Side-chain substitutions in an antibody Fv directed at a DUF1918 domain

The site on this DUF1918 domain-containing protein from Micrococcaceae poses a mixed chemical problem. Exposed leucine, valine and tryptophan side chains lie beside an acidic, serine-bearing loop and several histidines, so a binder must cover a nonpolar surface while accommodating charges and hydrogen-bonding groups. All structures and binding outcomes here are computed predictions, with no affinity measurements behind them.

The target sequence is: MPVDKNTVVHSCHELTAGDEIVARSMGSLVHRGRVAERVPDHGLFWIMDELSGGRRLLDMSDLEIVRVPSAAIPANTNTEQTAD

The starting Fv is: VH: QVQLVQSGAEVKKPGASVKVSCKASGYSSSDLDISWVRQAPGQGIEWMGWINAKIDYTNYAQKVQGRVTMTTDRSTSTAYMDLRSLRSDDTAVYYCARREYRYDPRGGLIDGLDVWGQGTTVTVSS VL: DVVMTQSPLSLPVTLGQPASISCRSSQSLVFQNGDSLLNWFQQRPGQSPRRLIYKASNRVSGVPDRFSGSGSGTDFTLKISRVEAEDVGFYYCMQKQLKIYTFGGGTKVEIK

Modelled complex:
Amino acid sequence: MPVDKNTVVHSCHELTAGDEIVARSMGSLVHRGRVAERVPDHGLFWIMDELSGGRRLLDMSDLEIVRVPSAAIPANTNTEQTAD
Amino acid sequence: QVQLVQSGAEVKKPGASVKVSCKASGYSSSDLDISWVRQAPGQGIEWMGWINAKIDYTNYAQKVQGRVTMTTDRSTSTAYMDLRSLRSDDTAVYYCARREYRYDPRGGLIDGLDVWGQGTTVTVSS
Amino acid sequence: DVVMTQSPLSLPVTLGQPASISCRSSQSLVFQNGDSLLNWFQQRPGQSPRRLIYKASNRVSGVPDRFSGSGSGTDFTLKISRVEAEDVGFYYCMQKQLKIYTFGGGTKVEIK
Repeated sequence: MPVDKNTVVHSCHELTAGDEIVARSMGSLVHRGRVAERVPDHGLFWIMDELSGGRRLLDMSDLEIVRVPSAAIPANTNTEQTAD
Repeated sequence: QVQLVQSGAEVKKPGASVKVSCKASGYSSSDLDISWVRQAPGQGIEWMGWINAKIDYTNYAQKVQGRVTMTTDRSTSTAYMDLRSLRSDDTAVYYCARREYRYDPRGGLIDGLDVWGQGTTVTVSS
Repeated sequence: DVVMTQSPLSLPVTLGQPASISCRSSQSLVFQNGDSLLNWFQQRPGQSPRRLIYKASNRVSGVPDRFSGSGSGTDFTLKISRVEAEDVGFYYCMQKQLKIYTFGGGTKVEIK
């Protein structure tokens, strides 16, 4: 189901490549970006960071991760579900 | 169980380098997530950095940034810490420790350093 | 950067008596669901550290139940209800935030 509301993420296993997330530390937004690679058994995942413009490694144990609605819905016009 | 076995003691002169090894053994040792710390004589524990072998990522403490390189050899399940331009205040016992990341049965996050090597004494003296 | 401050630095204790060690963080360690991801380690003389407590109050399997942890946010306590000779050594608190580990300065427990 396409989600259009914020969802707190408790485990890296709940993330999917392409998910838009914000990361908070002590209530303050510190990062925002789209999920790329995940390393669920280590609690680590990469984002393409909107603020820095680069690839950033995030740690589930350090940050509150919130999945937010995607601003770029047209990308899912839908080379099926197998877009890279 | 999981064990971390470190290389033997080293005596070095100022300006030299030292490379300490940390071999993981046990059931699930191929994906190393290792921190390195050190402890000077009579002092507390100082974190030096960590390396995650699965994603080939390192993060070093600022105090040693530029002098330290952490690497792994996944075929032997061994982590290495190479400290260059040694000074007398680098004299310490160096430890490797494995990060334990998991959820307990109640869903609580566990994240810490659960398995420690036996330590490697590095002495830097003229 | 987060600063971890332990007190006391030295704690002489009579065998069989309780011991209490304090750890204070310069920033709140509260994580999701109110948990504080604070660890306690023991280092016996001549040995490497071992973890006693995770998540502020959870005892690692195999650690004697005379060890207990409490606290949240910025103030944490490790207690030994009845000190035994094998409890001599140093105790450290530790936290991780933003991929940086920080240890407290340590507390030496010794028998007087």

Numbering is sequential along each chain. Binder residues are called heavy-chain or light-chain, and contact partners are target residues unless so marked. Initially, heavy-chain CDR-H2 covers target V39, H42, L44, W46 and L57, while CDR-H3, CDR-L1 and CDR-L3 converge on the D59 to L63 stretch. Each step is compared with the parent sequence, the best design up to that point.

Step 1 is light-chain N33E, in CDR-L1, where the asparagine only grazes H10. With N33E, the predicted hold on the target loosens greatly. No reliable placement of the binder emerges, so new contacts cannot be described. Added negative charge may be unwelcome near an acidic site, but this is conjecture.

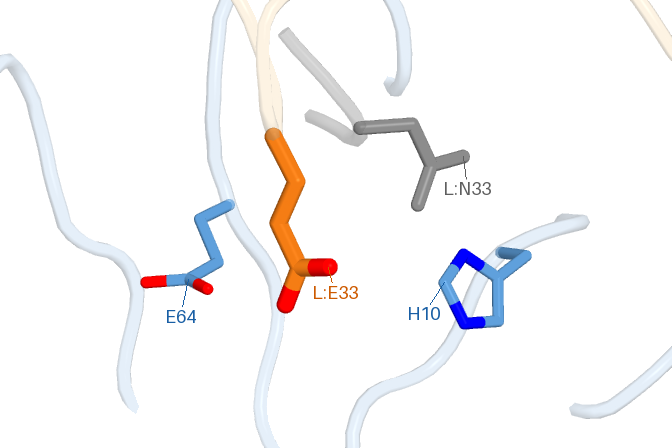
Light-chain N33E, laid onto the parent's pose near H10 and E64, with the old side chain gray, the new one orange and target residues blue. In every panel, a dashed line is a polar contact in that particular model; the text counts only contacts that most of the models share.

Step 2 is heavy-chain D31S, in CDR-H1, where the aspartate lightly brushes H42. The variant is probably indistinguishable from the parent sequence in predicted binding. Serine is just as peripheral, suggesting that the charge matters little, and a new hydrogen bond from light-chain Q97 to S25 brings no evident benefit.

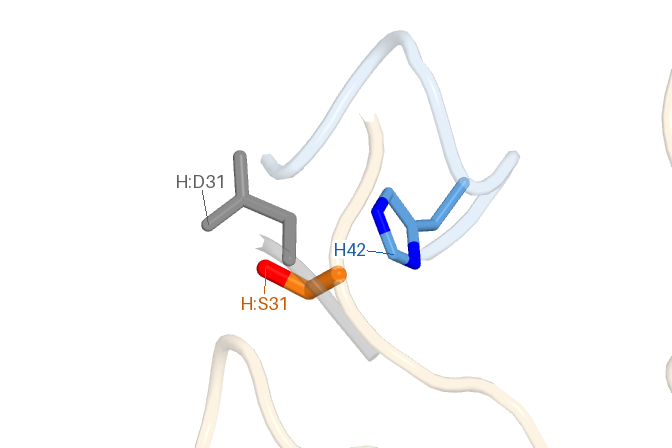
Heavy-chain D31S beside target H42.

Step 3 is light-chain K99M, in CDR-L3. The lysine hydrogen-bonds to the L57 backbone and, through its own backbone, to D62. K99M is predicted to render the binder more potent, and it enters the parent sequence. Methionine keeps the bond to D62 and exchanges the other for packing along L57, L58 and D59. A flexible nonpolar chain probably suits this leucine-rich stretch better than a charge that is costly to desolvate and forms no salt bridge.

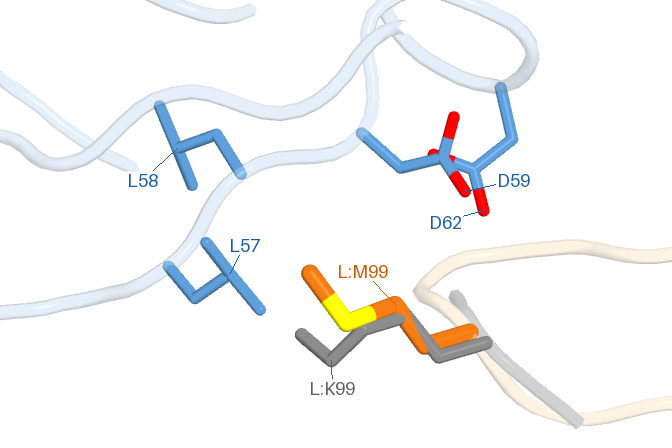
Light-chain K99M with target L57, L58, D59 and D62.

Step 4 is light-chain Q27V, in CDR-L1, where the glutamine rests against M26. In the model, the mutant looks no better or worse and is not kept. Valine also meets M26, and light-chain F31 gains contact with M60. The glutamine amide appears dispensable.

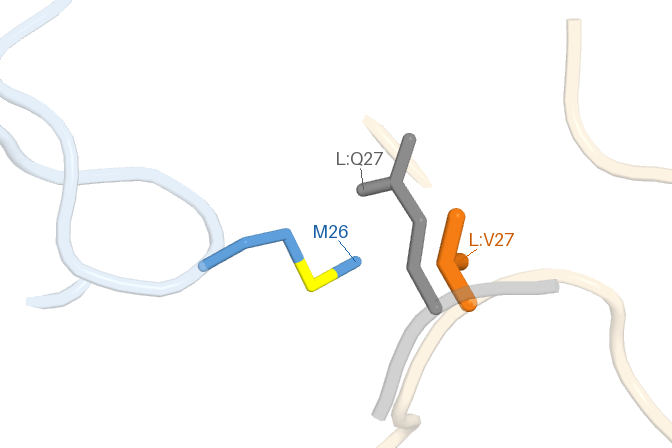
Light-chain Q27V beside target M26.

Step 5 is light-chain S28P, at a neighboring serine that scarcely reaches M26. With S28P, the computed hold is essentially unchanged. Proline remains marginal to the interface, while light-chain K96 stays against D62 but loses their salt bridge. The loop seems to tolerate the more rigid backbone without profiting from it.

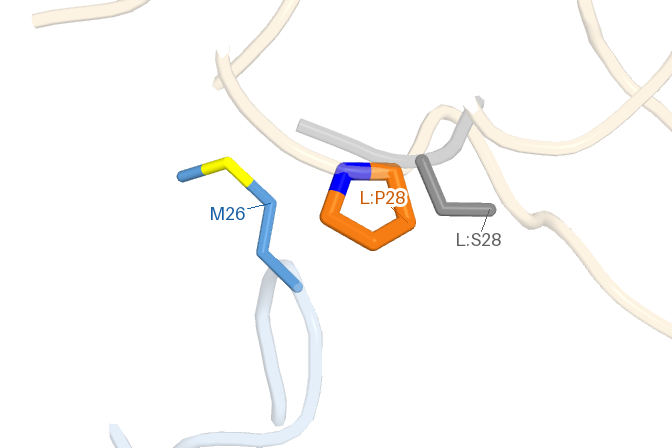
Light-chain S28P beside target M26.

Step 6 is light-chain Q27K, again replacing the glutamine against M26. Predicted binding is probably on a par with the parent sequence. Lysine preserves that contact, presumably through its methylene groups. Light-chain V2 reaches M26, light-chain Q32 bonds to the V9 backbone and light-chain K96 loses its salt bridge to D62, with no evident net effect.

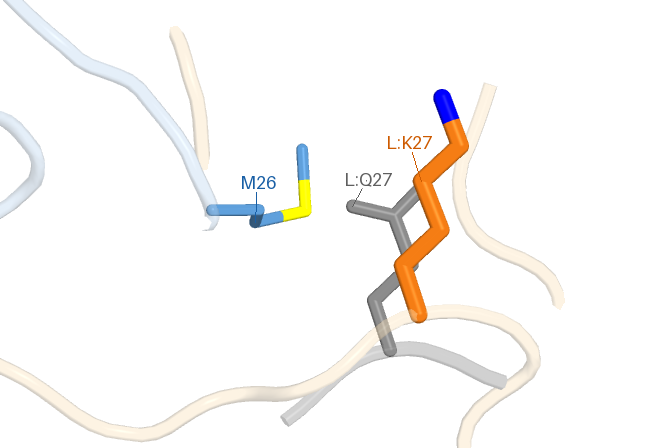
Light-chain Q27K beside target M26.

Step 7 is light-chain F31V, in CDR-L1, where the ring lies against S61 and D62. F31V is expected to make the binder less potent. Valine hardly reaches S61, and heavy-chain R99, heavy-chain Y101 and light-chain L37 all lose their interactions with that serine, although light-chain Q32 bonds to the V9 backbone. A large side chain here probably helps seat the target loop among its other partners.

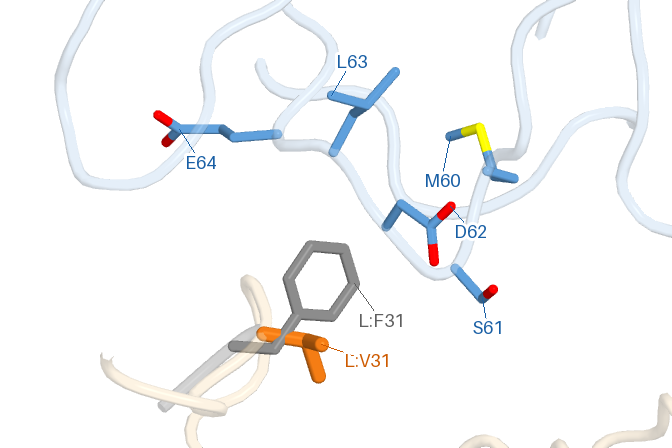
Light-chain F31V with the target stretch from M60 to E64.

Step 8 is heavy-chain L109N, in CDR-H3, where the leucine contacts S61. The mutant looks like an improvement in predicted binding and becomes the parent sequence, now carrying K99M+L109N. Asparagine hydrogen-bonds to the H10 backbone and lies against both M60 and S61. Heavy-chain Y103 trades its own bond to that backbone for packing against H10, heavy-chain Y101 reaches D41 and light-chain V2 reaches M26. The heavy-chain R99 bond to S61 and the light-chain K96 salt bridge to D62 are lost. A compact amide plausibly suits a niche with exposed backbone better than a hydrocarbon of similar size.

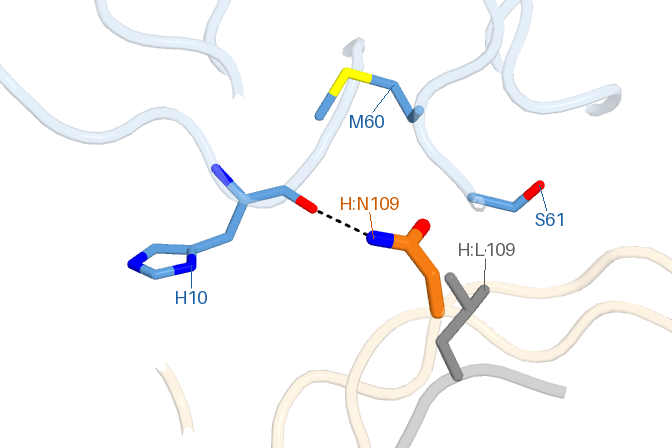
Heavy-chain L109N with target H10, M60 and S61.

Step 9 is heavy-chain N109Y, replacing the asparagine that now links H10 with M60 and S61. With N109Y, the modelled hold loosens. Tyrosine retains these interactions and adds packing against H10, and the light-chain K96 salt bridge to D62 returns. However, heavy-chain Y101 leaves D41, light-chain V2 leaves M26 and light-chain F31 leaves E64. The bulkier ring may unsettle the surrounding fit.

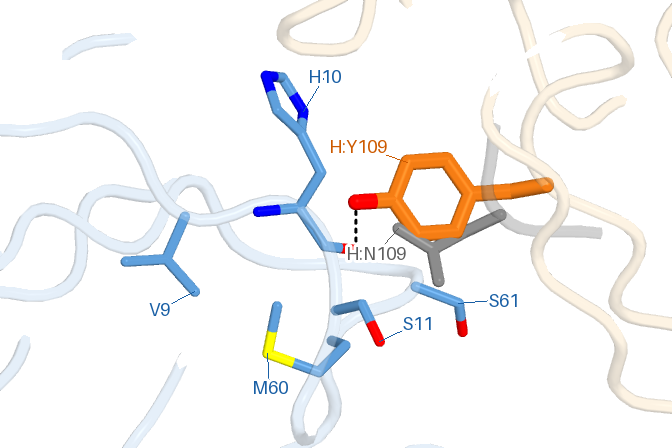
Heavy-chain N109Y with target V9, H10, S11, M60 and S61.

Step 10 is light-chain Q27M, at the glutamine adjoining M26. The prediction is that it probably matches the parent sequence. Methionine makes the same contact and nothing else shifts. Since polar, charged and nonpolar residues fare alike, this position appears to discriminate little.

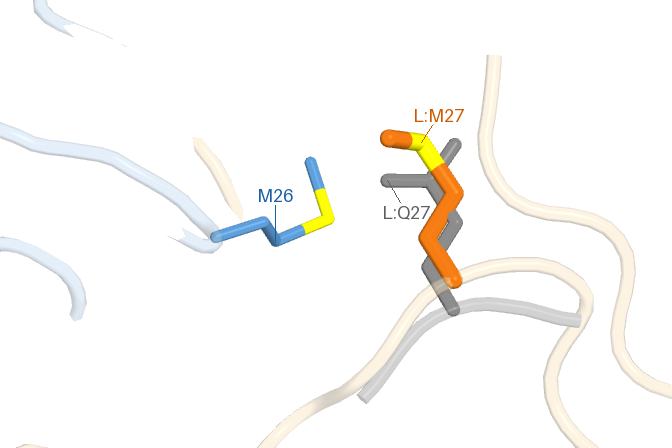
Light-chain Q27M beside target M26.

Step 11 is heavy-chain N109V, removing the amide bonded to the H10 backbone. By computation, N109V may render the binder less potent. Valine touches only S61, while heavy-chain Y101, heavy-chain Y103 and light-chain F31 lose contact with D41, H10 and E64, respectively. Like the original leucine, it has no polar side-chain group to offer, so small size alone seems insufficient.

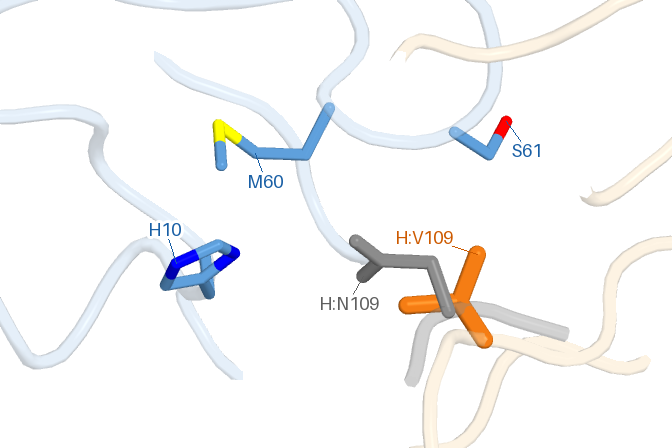
Heavy-chain N109V with target H10, M60 and S61.

Step 12 is light-chain F31R, replacing a ring that in this parent spans S61, D62 and E64. The mutant looks about even in predicted binding and is not adopted. Arginine hydrogen-bonds to the S61 backbone and lies against D62, and light-chain Q32 reaches V8. Given the valine result, reach may matter more here than aromaticity.

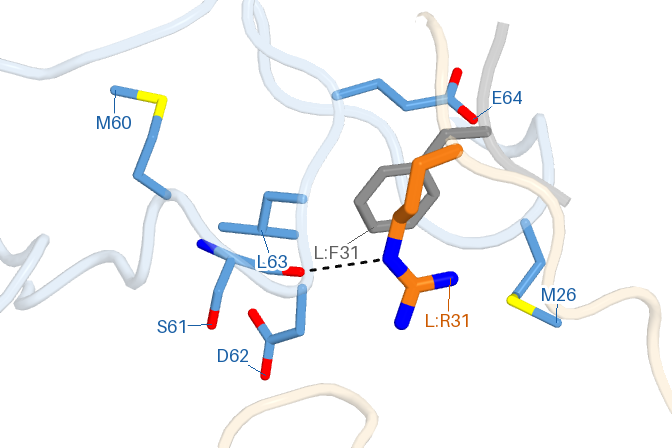
Light-chain F31R with target M26 and M60 to E64.

Step 13 is heavy-chain N109W, again at the asparagine contacting H10, M60 and S61. With N109W, the predicted hold weakens. Tryptophan bonds to the H10 backbone and rests against H10 and S61 but misses M60, while light-chain K96 regains its salt bridge to D62. As with tyrosine, the hydrogen bond is not enough, suggesting that it must come from a compact residue.

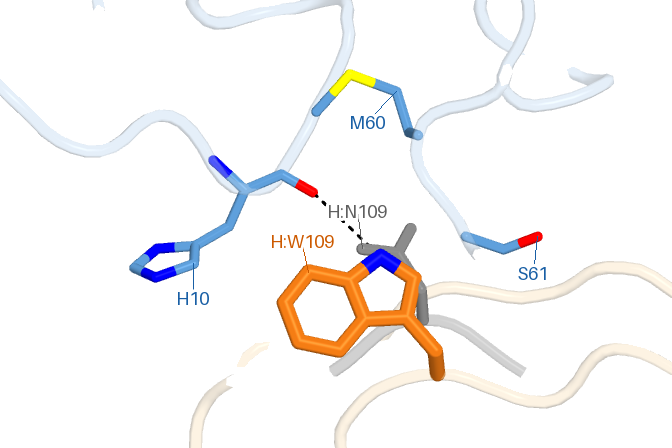
Heavy-chain N109W with target H10, M60 and S61.

Step 14 is light-chain K96R, in CDR-L3. The lysine forms a salt bridge with D59, hydrogen-bonds to S61 and touches D62. In the prediction, this variant is probably far looser than the parent sequence. Arginine keeps the S61 bond and pairs with both aspartates, yet heavy-chain N109 loses its bond to H10 and heavy-chain Y101 leaves D41. The broader guanidinium may disturb the neighboring CDR-H3, although the contacts do not fully explain so large a loss.

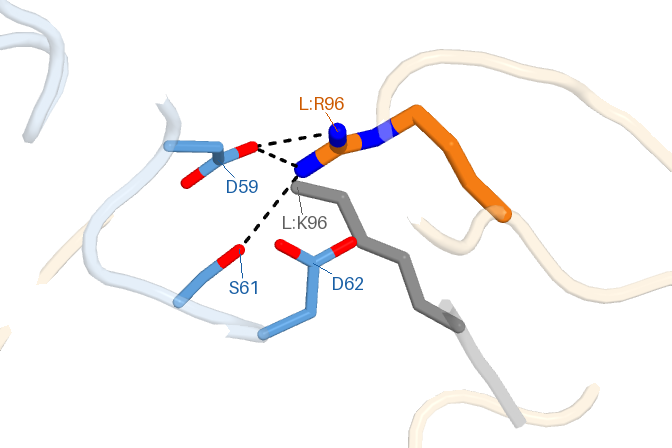
Light-chain K96R with target D59, S61 and D62.

Step 15 is light-chain Q32P, in CDR-L1, where the glutamine now lies against E64 and bonds to it through backbone. Q32P is expected to leave the binder about equally potent. Proline, which lacks a backbone NH, still touches E64 but makes no hydrogen bond, and light-chain F31 withdraws from E64. These edge interactions seem to contribute little.

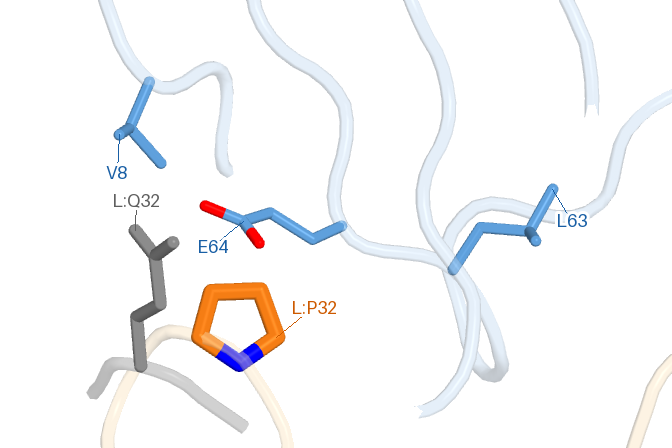
Light-chain Q32P with target V8, L63 and E64.

Step 16 is heavy-chain D111E, in CDR-H3. The aspartate contacts and hydrogen-bonds to S61 while sitting near the like-charged D59. The modelled result looks like a draw. Glutamate still touches S61 and remains near D59, but the hydrogen bond disappears as light-chain K96 recovers its salt bridge to D62. These changes may offset each other, and the effect of removing the charge remains untested.

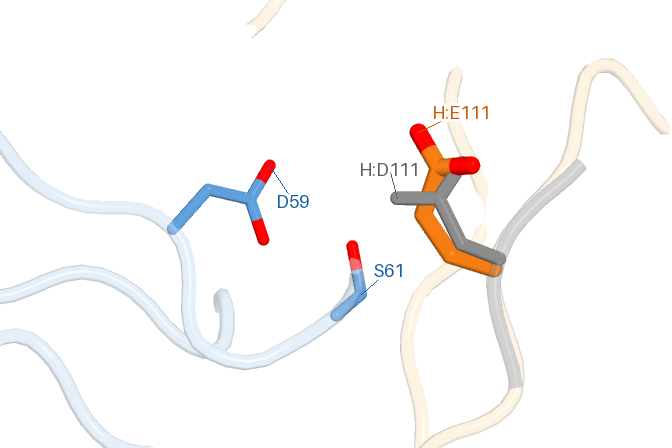
Heavy-chain D111E with target D59 and S61.

Step 17 is heavy-chain Y57F, in CDR-H2, where the tyrosine covers W46 and L57. With Y57F, the computed hold stays about the same. Phenylalanine covers the same residues, implying that the ring makes the contact and the hydroxyl adds little.

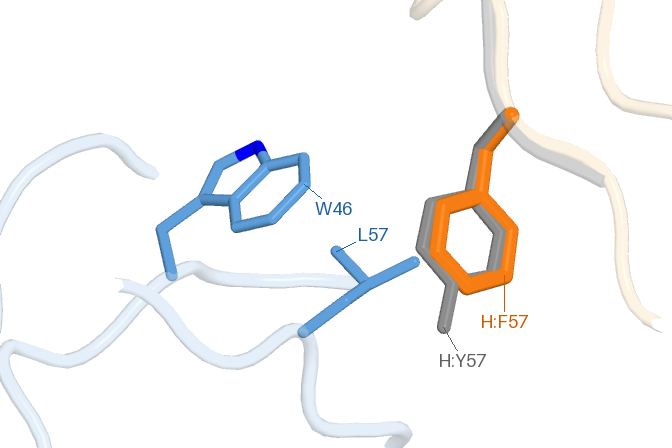
Heavy-chain Y57F with target W46 and L57.

Step 18 is light-chain F31Y, at the ring against S61, D62 and E64. Its predicted binding is probably no different from that of the parent sequence. Tyrosine retains only the D62 contact, and light-chain Q32 loses its backbone bond to E64. Again, a large side chain seems sufficient even when its exact contacts vary.

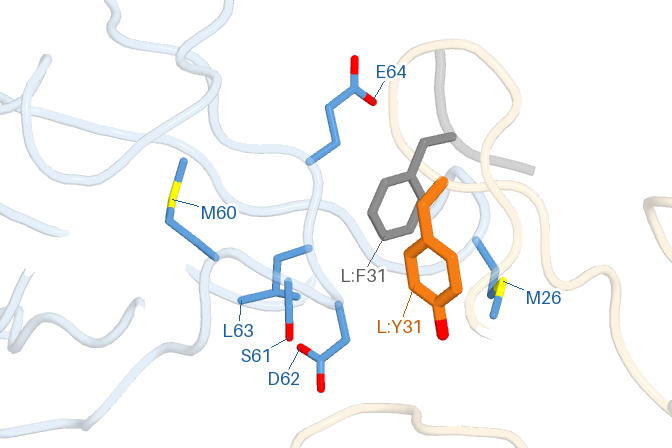
Light-chain F31Y with target M26 and M60 to E64.

The best design overall is K99M+L109N, in the light chain and heavy chain respectively. It is predicted to bind far better than the starting Fv, with a confidently modelled interface.

Its sequence is: VH: QVQLVQSGAEVKKPGASVKVSCKASGYSSSDLDISWVRQAPGQGIEWMGWINAKIDYTNYAQKVQGRVTMTTDRSTSTAYMDLRSLRSDDTAVYYCARREYRYDPRGGNIDGLDVWGQGTTVTVSS VL: DVVMTQSPLSLPVTLGQPASISCRSSQSLVFQNGDSLLNWFQQRPGQSPRRLIYKASNRVSGVPDRFSGSGSGTDFTLKISRVEAEDVGFYYCMQKQLMIYTFGGGTKVEIK

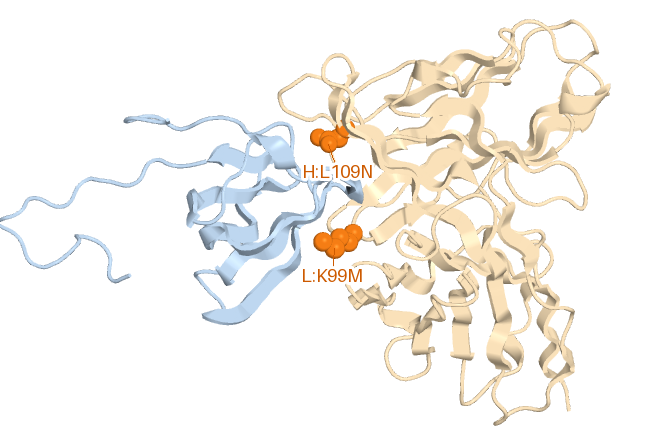
The whole final complex, with the target pale blue, the binder pale orange and the side chains that differ from the start as orange spheres.

The predictions favor a binder that surrounds the target's D59 to D62 stretch with closely fitted side chains: lysine at light-chain 96 against D59 and S61, nonpolar methionine at light-chain 99 along L57, and compact, polar asparagine at heavy-chain 109 joining the H10 backbone to M60 and S61. Light-chain 31 appears to need a large residue, with phenylalanine, tyrosine and arginine all serving, and either ring tried at heavy-chain 57 covers W46 and L57. Heavy-chain W50, N52, K54, I55, R99, Y101 and Y103 also carry the modelled interface, supplying rings and aliphatic surface, hydrogen bonds to H42 and a salt bridge to D59, but were never varied. Light-chain 27, 28 and 32 and heavy-chain 31 and 111 tolerate the substitutions tried without predicted gain. The predictions disfavor aromatic or purely aliphatic residues at heavy-chain 109, valine at light-chain 31 and, most strongly, glutamate at light-chain 33 and arginine at light-chain 96.